# Side-chain swaps in a nanobody against an HPr protein

The target is an HPr family phosphocarrier protein from Candidatus Avisuccinivibrio stercorigallinarum. The site is mostly helical, with some loop at its edge, and mixes hydrophobic and charged side chains. The binder is a 122-residue nanobody. All complexes here are models, and the binding outcomes drawn from them are predictions, not measurements.

Target sequence: MQEFTFELSDPRGIHARPAGILSKFLSRFACDITIGAAEDDQVNAKHLLELMQLPLRQGDTLLMQFSGRDEVEAAEQTERFLSEHF

Starting nanobody: QVQLQESGGGLVQAGGSLRLSCAVSGSISSLNLMDWYRQAPGKQRELVASLFDDGITFYADSVKGRFTITRDNAKNTVYLQMNSLKPEDTAVYYCHAVRPLGRGGSDSYNYWGQGTQVTVSS

Predicted starting complex, target first:
């Protein structure tokens, strides 16, 4: 399993448009991918509606977890994508 | 099934341009994403450009402003226009595509081309 955290910089949080972009970006990976404020409140990061239901605010730290055969590549590419575009 | 075939690679001097093509067999409209990746010898594969099914594009910072991804649905082809090429752009370039399965988008098929070599001399 691979994991990392990132700080949400957008003052609007993860709205429909950023959620749609992220869920589509993640659809390239075969592994299971989850996101949430803590280990015990993770949702499926590939599922747009679950992403939009996260109770997030600007400055929140999010934990992403990757589990599956492509978990290393998925974590590396996603962390780069978030740093460059979020 | 979808098959991808790259073409247009080659040797070019620094500052030059190349246009890569990725011919898609099957329906290009069924794809969520079309991407270009590159891999230099001894390095990990790097996402270079993405084109989403709604027309949104993303580029790695290292190529932003120099590379452009486009598609032509009538020709079932995705392009990567590469301008102001640098020796650091030398790599095998791969076309990649994602087709979603079922509802929710949780599962998908990934398709890869064989790669085309781009070599930029100083």

Numbering runs sequentially along each chain, without an antibody scheme. The target's helices present I21, F25 and F81 alongside the basic K24 and R28, the polar Q77 and H85, and the acidic E84. Each round alters the template, meaning the best design so far, and is compared with it.

## Round 1: F58Y and N110H

With F58Y in CDR2 and N110H in CDR3, computed binding goes down sharply. In the template, F58 rests against target I21, F81 and H85, while N110 lies on target R28 and hydrogen-bonds to its backbone. The variant has no reliable placement. An added hydroxyl or a bulkier imidazole could disturb these fits, but the effects cannot be separated.

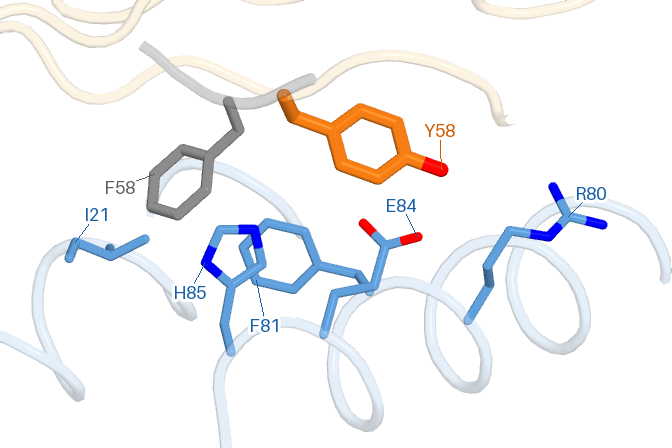
F58Y near target I21, R80, F81, E84 and H85, with the old side chain gray, the new one orange and target residues blue. The close-ups each come from a single predicted structure, whose polar contacts are dashed; the text follows the consensus of the predictions, so the two can differ.

## Round 2: D53L

Swapping D53 in CDR2 for leucine sends computed binding far down. The aspartate forms a salt bridge with target K24, and the model cannot dock the leucine variant with confidence. Leucine is similar in size but uncharged, so the lysine probably misses its partner.

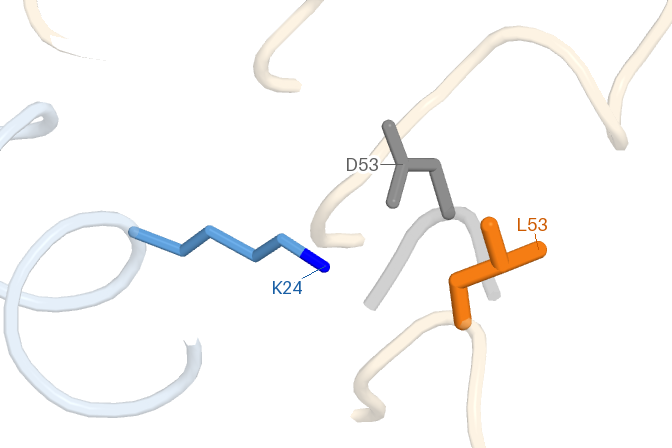
D53L beside target K24.

## Round 3: D35Q

Computed binding goes down steeply with D35Q in CDR1. The template's D35 makes a salt bridge with target R28, whereas the variant finds no dependable pose. Glutamine can still hydrogen-bond, but it is longer and neutral, and likely a poor substitute for a carboxylate facing arginine.

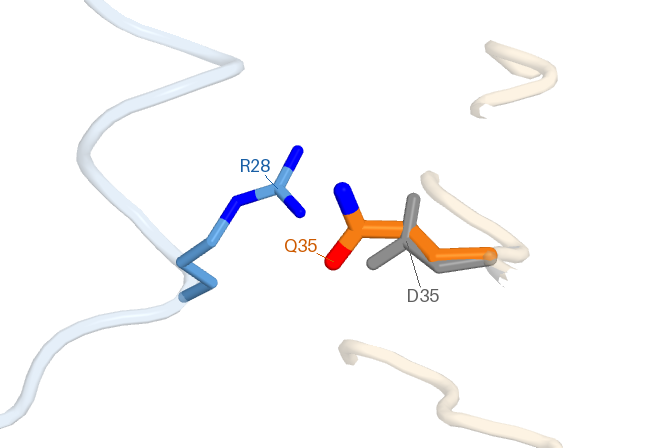
D35Q and target R28, with the variant laid onto the earlier design's pose.

## Round 4: F58L and S106D

Pairing F58L in CDR2 with S106D in CDR3 brings computed binding down. F58 normally packs against target I21, F81 and H85, and S106 only grazes target N44 and K46. The new arrangement is too uncertain to read. Leucine may cover the patch less well than a flat ring, though this round alone cannot assign blame.

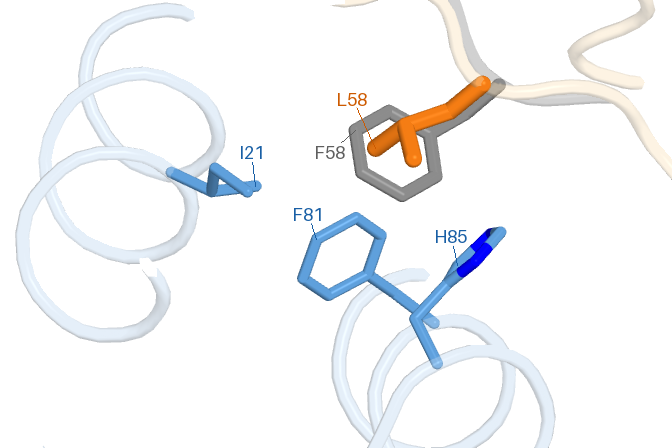
F58L with target I21, F81 and H85.

## Round 5: D53E

For D53E in CDR2, computed binding goes down by a wide margin. The template's salt bridge to target K24 gives way to an unresolved complex. Glutamate keeps the charge and adds only a methylene, which suggests that the carboxylate's exact reach matters as well.

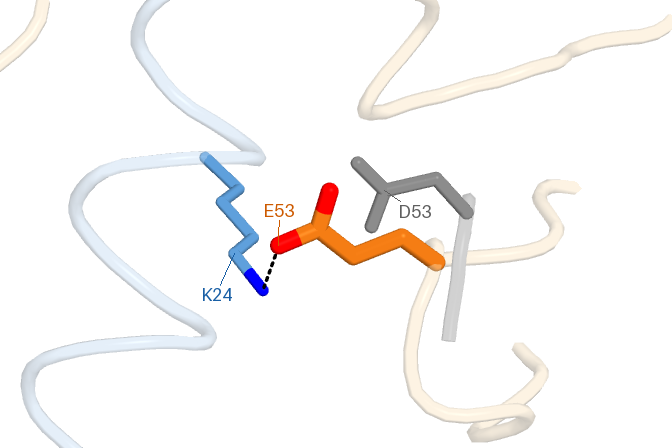
D53E next to target K24.

## Round 6: S50Y

S50Y in CDR2 drives computed binding down heavily. The small serine just brushes target R28, and with tyrosine the nanobody has no trustworthy position. A light contact need not mean spare room, and the ring plausibly crowds the space around the arginine.

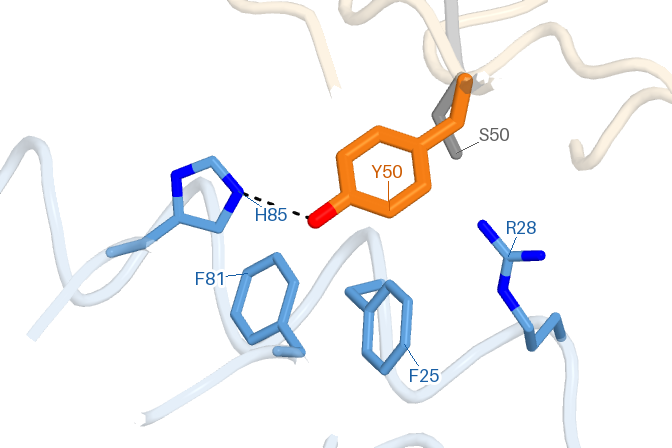
S50Y among target F25, R28, F81 and H85.

## Round 7: Y59N

Computed binding goes up when Y59 in CDR2 becomes asparagine. The tyrosine residue has a backbone hydrogen bond with target H85, while N59 only skims target E84 and H85. These contacts do not explain the gain, but they suggest that the hydrogen bond is dispensable. Y59N enters the template.

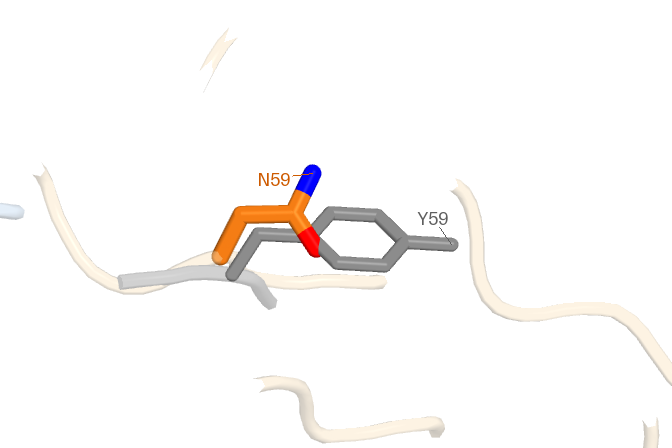
Y59N, with no target residue close enough to be drawn.

## Round 8: D53R

With D53R in CDR2, computed binding goes a long way down. The swap puts a positive charge where aspartate pairs with target K24, and no credible pose emerges. Repulsion may contribute, but since leucine and glutamate also lose, the simplest inference is that this spot needs a side chain both short and acidic.

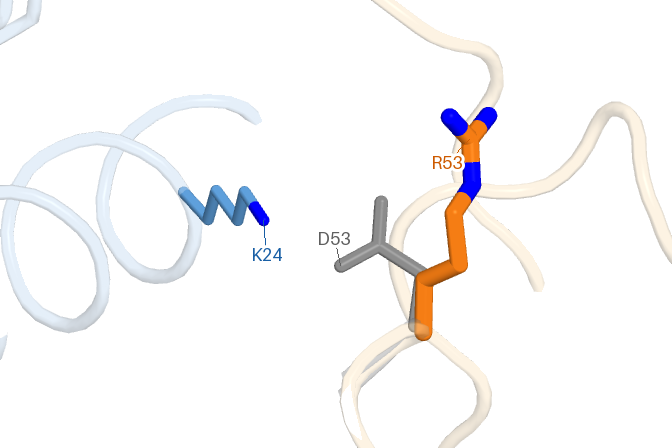
D53R and target K24, with the variant overlaid on the earlier design's pose.

## Round 9: F52L

F52L in CDR2 takes computed binding down. Phenylalanine packs against target I21, K24 and F25, and leucine keeps K24 and F25 but lets go of I21. Elsewhere, binder L33 and L47 gain packing on target R28 and Q77 respectively, and binder S50 gains a hydrogen bond to R28. Binder Y37, however, loses its hydrogen bonds to R28 and Q77, and binder I56 leaves target R17. A broad aromatic side chain seems to seat the interface better.

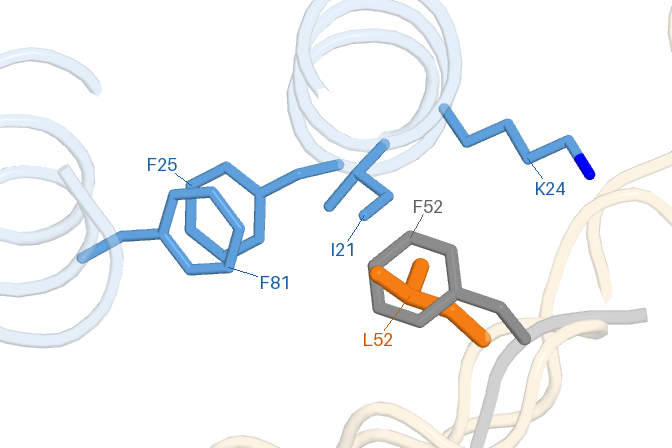
F52L with target I21, K24, F25 and F81.

## Round 10: S106D

On its own, S106D in CDR3 leaves computed binding about level. Serine's faint contact with target N44 and K46 becomes hydrogen bonding to target N44 and H47. Such peripheral bonds may do little more than replace bonds to water. The swap is not kept, and its neutrality points to F58L as the likelier cause of the drop in round 4, although the template has since changed.

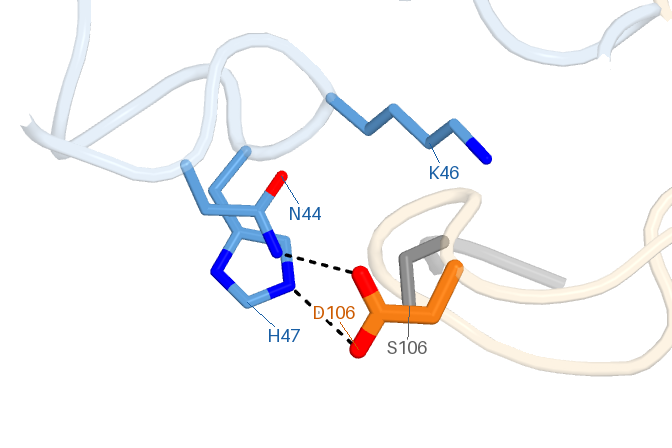
S106D near target N44, K46 and H47.

## Round 11: L33I

Under L33I in CDR1, computed binding goes up. Leucine packs on target K24, and isoleucine packs on both K24 and R28, while binder I56 loses its contacts with target R17 and I21. Branching closer to the backbone may suit the hydrocarbon stems of these basic residues. L33I joins Y59N in the template.

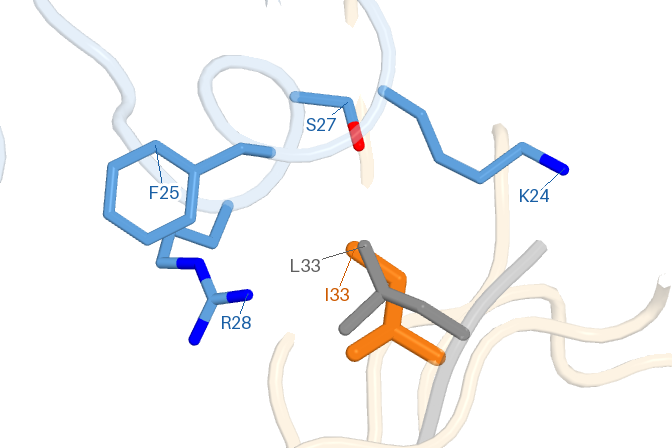
L33I with target K24, F25, S27 and R28.

## Round 12: F52W and N59I

Together, the CDR2 swaps F52W and N59I move computed binding up. W52 meets the same target residues as F52, namely I21, K24 and F25. N59 lightly contacts target E84 and H85, and I59 grazes only H85. Binder N32 now packs on target K24, while binder I33 gives up R28. The larger ring may cover its patch more fully, consistent with leucine's poorer showing, but neither swap is tested alone. Both go into the template, alongside I33.

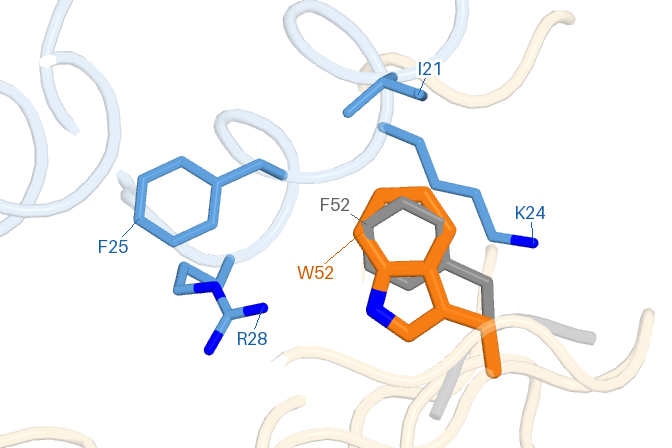
F52W with target I21, K24, F25 and R28.

## Round 13: F58W and N110D

Computed binding goes down drastically with F58W in CDR2 plus N110D in CDR3. Beforehand, F58 packs on target I21, F81 and H85, and N110 hydrogen-bonds to the backbone of target R28. Afterwards the docking is unreliable. Tryptophan may be too large, and aspartate cannot donate a side-chain hydrogen bond as asparagine can. Either swap could be responsible.

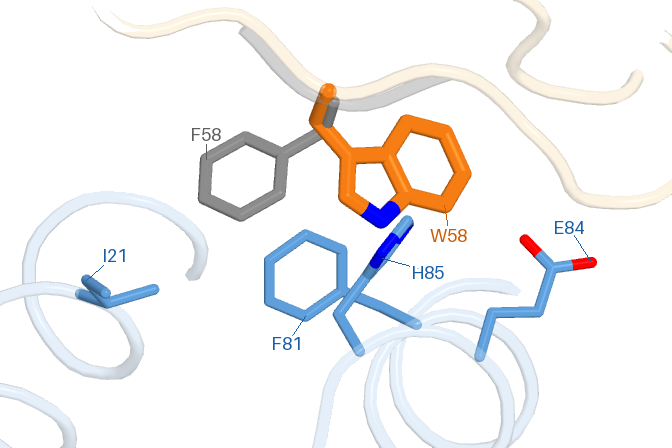
F58W near target I21, F81, E84 and H85, with the variant placed on the earlier design's pose.

## Round 14: G104S

G104S in CDR3 leaves computed binding essentially unchanged. Neither glycine nor serine keeps a lasting contact with the target, so the added hydroxyl presumably faces solvent. The template retains G104.

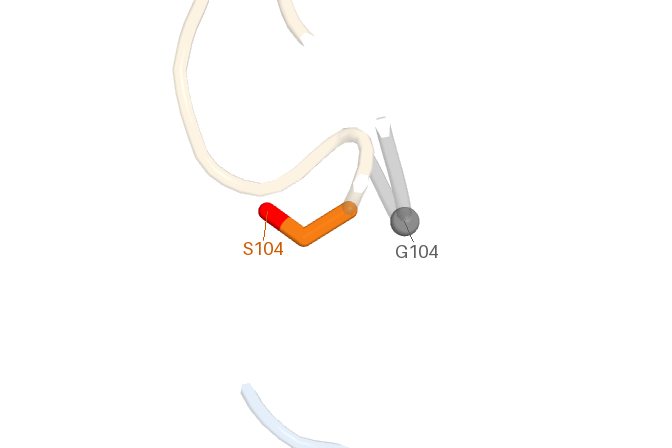
G104S, with no target residue near enough to show.

## Round 15: R103A

Computed binding holds roughly steady when R103 in CDR3 is trimmed to alanine. Neither side chain engages the target consistently, so the long, charged arginine appears to add little to the interface. The swap is not carried forward.

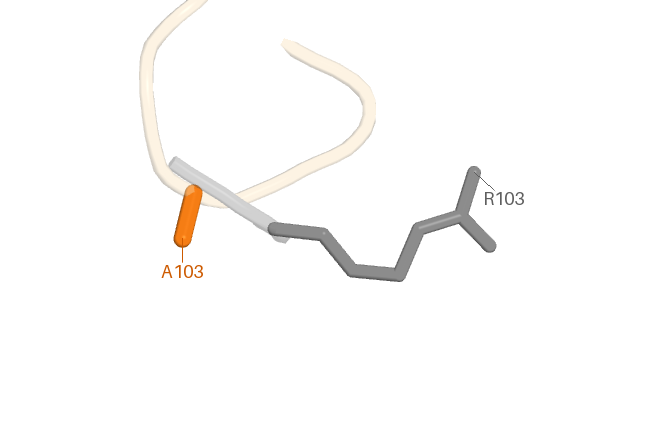
R103A, with no target residue within drawing range.

## Round 16: G105R

With G105R in CDR3, computed binding stays about where it was. Glycine brushes target S27, and arginine finds no stable partner. This stretch of the loop seems to tolerate added bulk and charge without profiting from them. The template keeps G105.

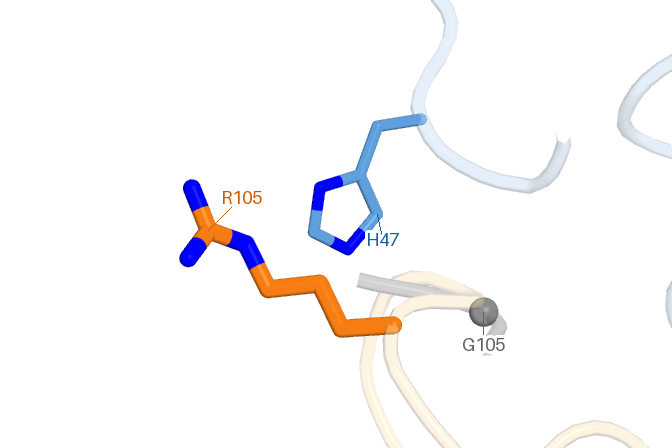
G105R and target H47, with the old binder laid onto the new pose.

## Round 17: S50P

Proline in place of CDR2's S50 sends computed binding steeply down. Serine sits at the fringe of target R28, and the variant cannot be placed with any assurance. Proline removes a backbone NH and may distort the strand. Taken with the tyrosine result, this suggests a position that needs a small residue with an ordinary backbone.

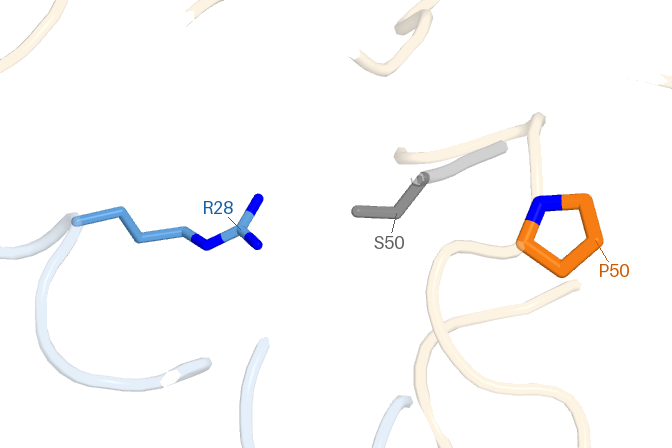
S50P and target R28, with the variant superimposed on the earlier design's pose.

## Round 18: I33G

Computed binding goes down greatly with I33G in CDR1. Isoleucine packs against target K24, while the glycine variant settles into no convincing complex. Removing the side chain probably leaves a gap and loosens the loop, which both leucine and isoleucine would help support. I33 stays.

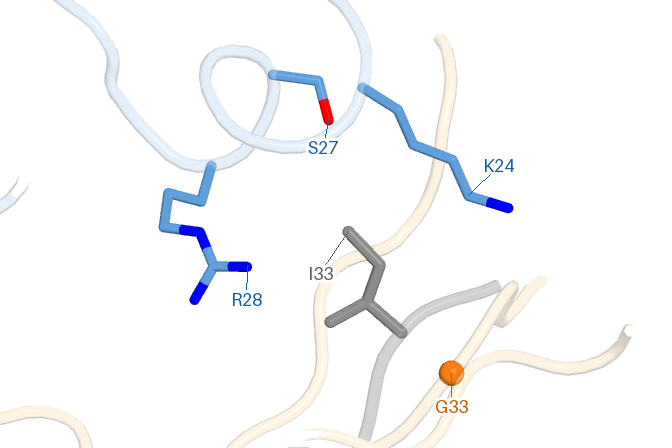
I33G near target K24, S27 and R28, with the variant set on the earlier design's pose.

## The resulting design

The best design is the template from round 12, which differs from the start by L33I, F52W and Y59I, the last reached by way of asparagine. Its computed binding is far above the starting nanobody's, and its interface is predicted with moderate confidence.

Final nanobody: QVQLQESGGGLVQAGGSLRLSCAVSGSISSLNIMDWYRQAPGKQRELVASLWDDGITFIADSVKGRFTITRDNAKNTVYLQMNSLKPEDTAVYYCHAVRPLGRGGSDSYNYWGQGTQVTVSS

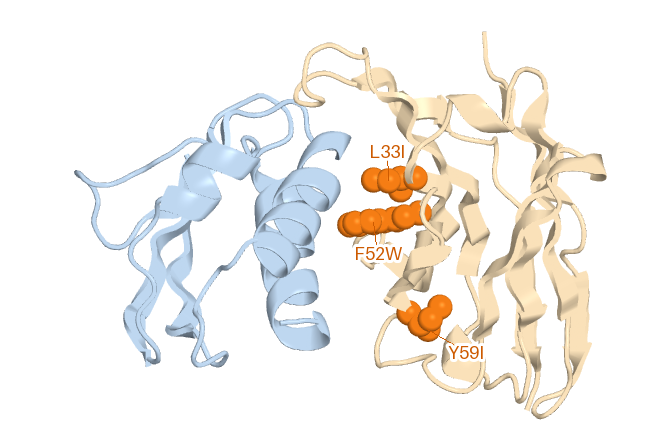
The whole final complex, with the target pale blue, the binder pale orange and the side chains that differ from the start as orange spheres.

## What this target wants

The predictions favor short acidic side chains facing the target's basic pair: binder D53 against K24 and binder D35 against R28. Around them, they favor close nonpolar packing, with isoleucine at binder position 33 on target K24 and a broad aromatic at 52 across target I21, K24 and F25. The best design uses tryptophan there, though its benefit is inseparable from that of I59.

Binder F58, on target I21, F81 and H85, and binder N110, bonded to the target's R28 backbone, are best retained. Every variant altering them lowers computed binding, but always with another swap present. The final model also has framework Y37 hydrogen-bonding to target R28 and Q77, framework R45 forming a salt bridge with target E73, and CDR3's S108 bonding to the target's S27 backbone. These positions are untested, as is binder D61, which contacts target E84 despite their like charges.

On the binder, the predictions argue against neutralizing D35 or D53, lengthening or reversing the charge of D53, shrinking position 52 to leucine, stripping position 33 to glycine, and putting a bulky ring or proline at 50. Position 59 does not need its tyrosine, and the swaps tried at CDR3 positions 103 to 106 make little computed difference on their own, even when they add hydrogen bonds.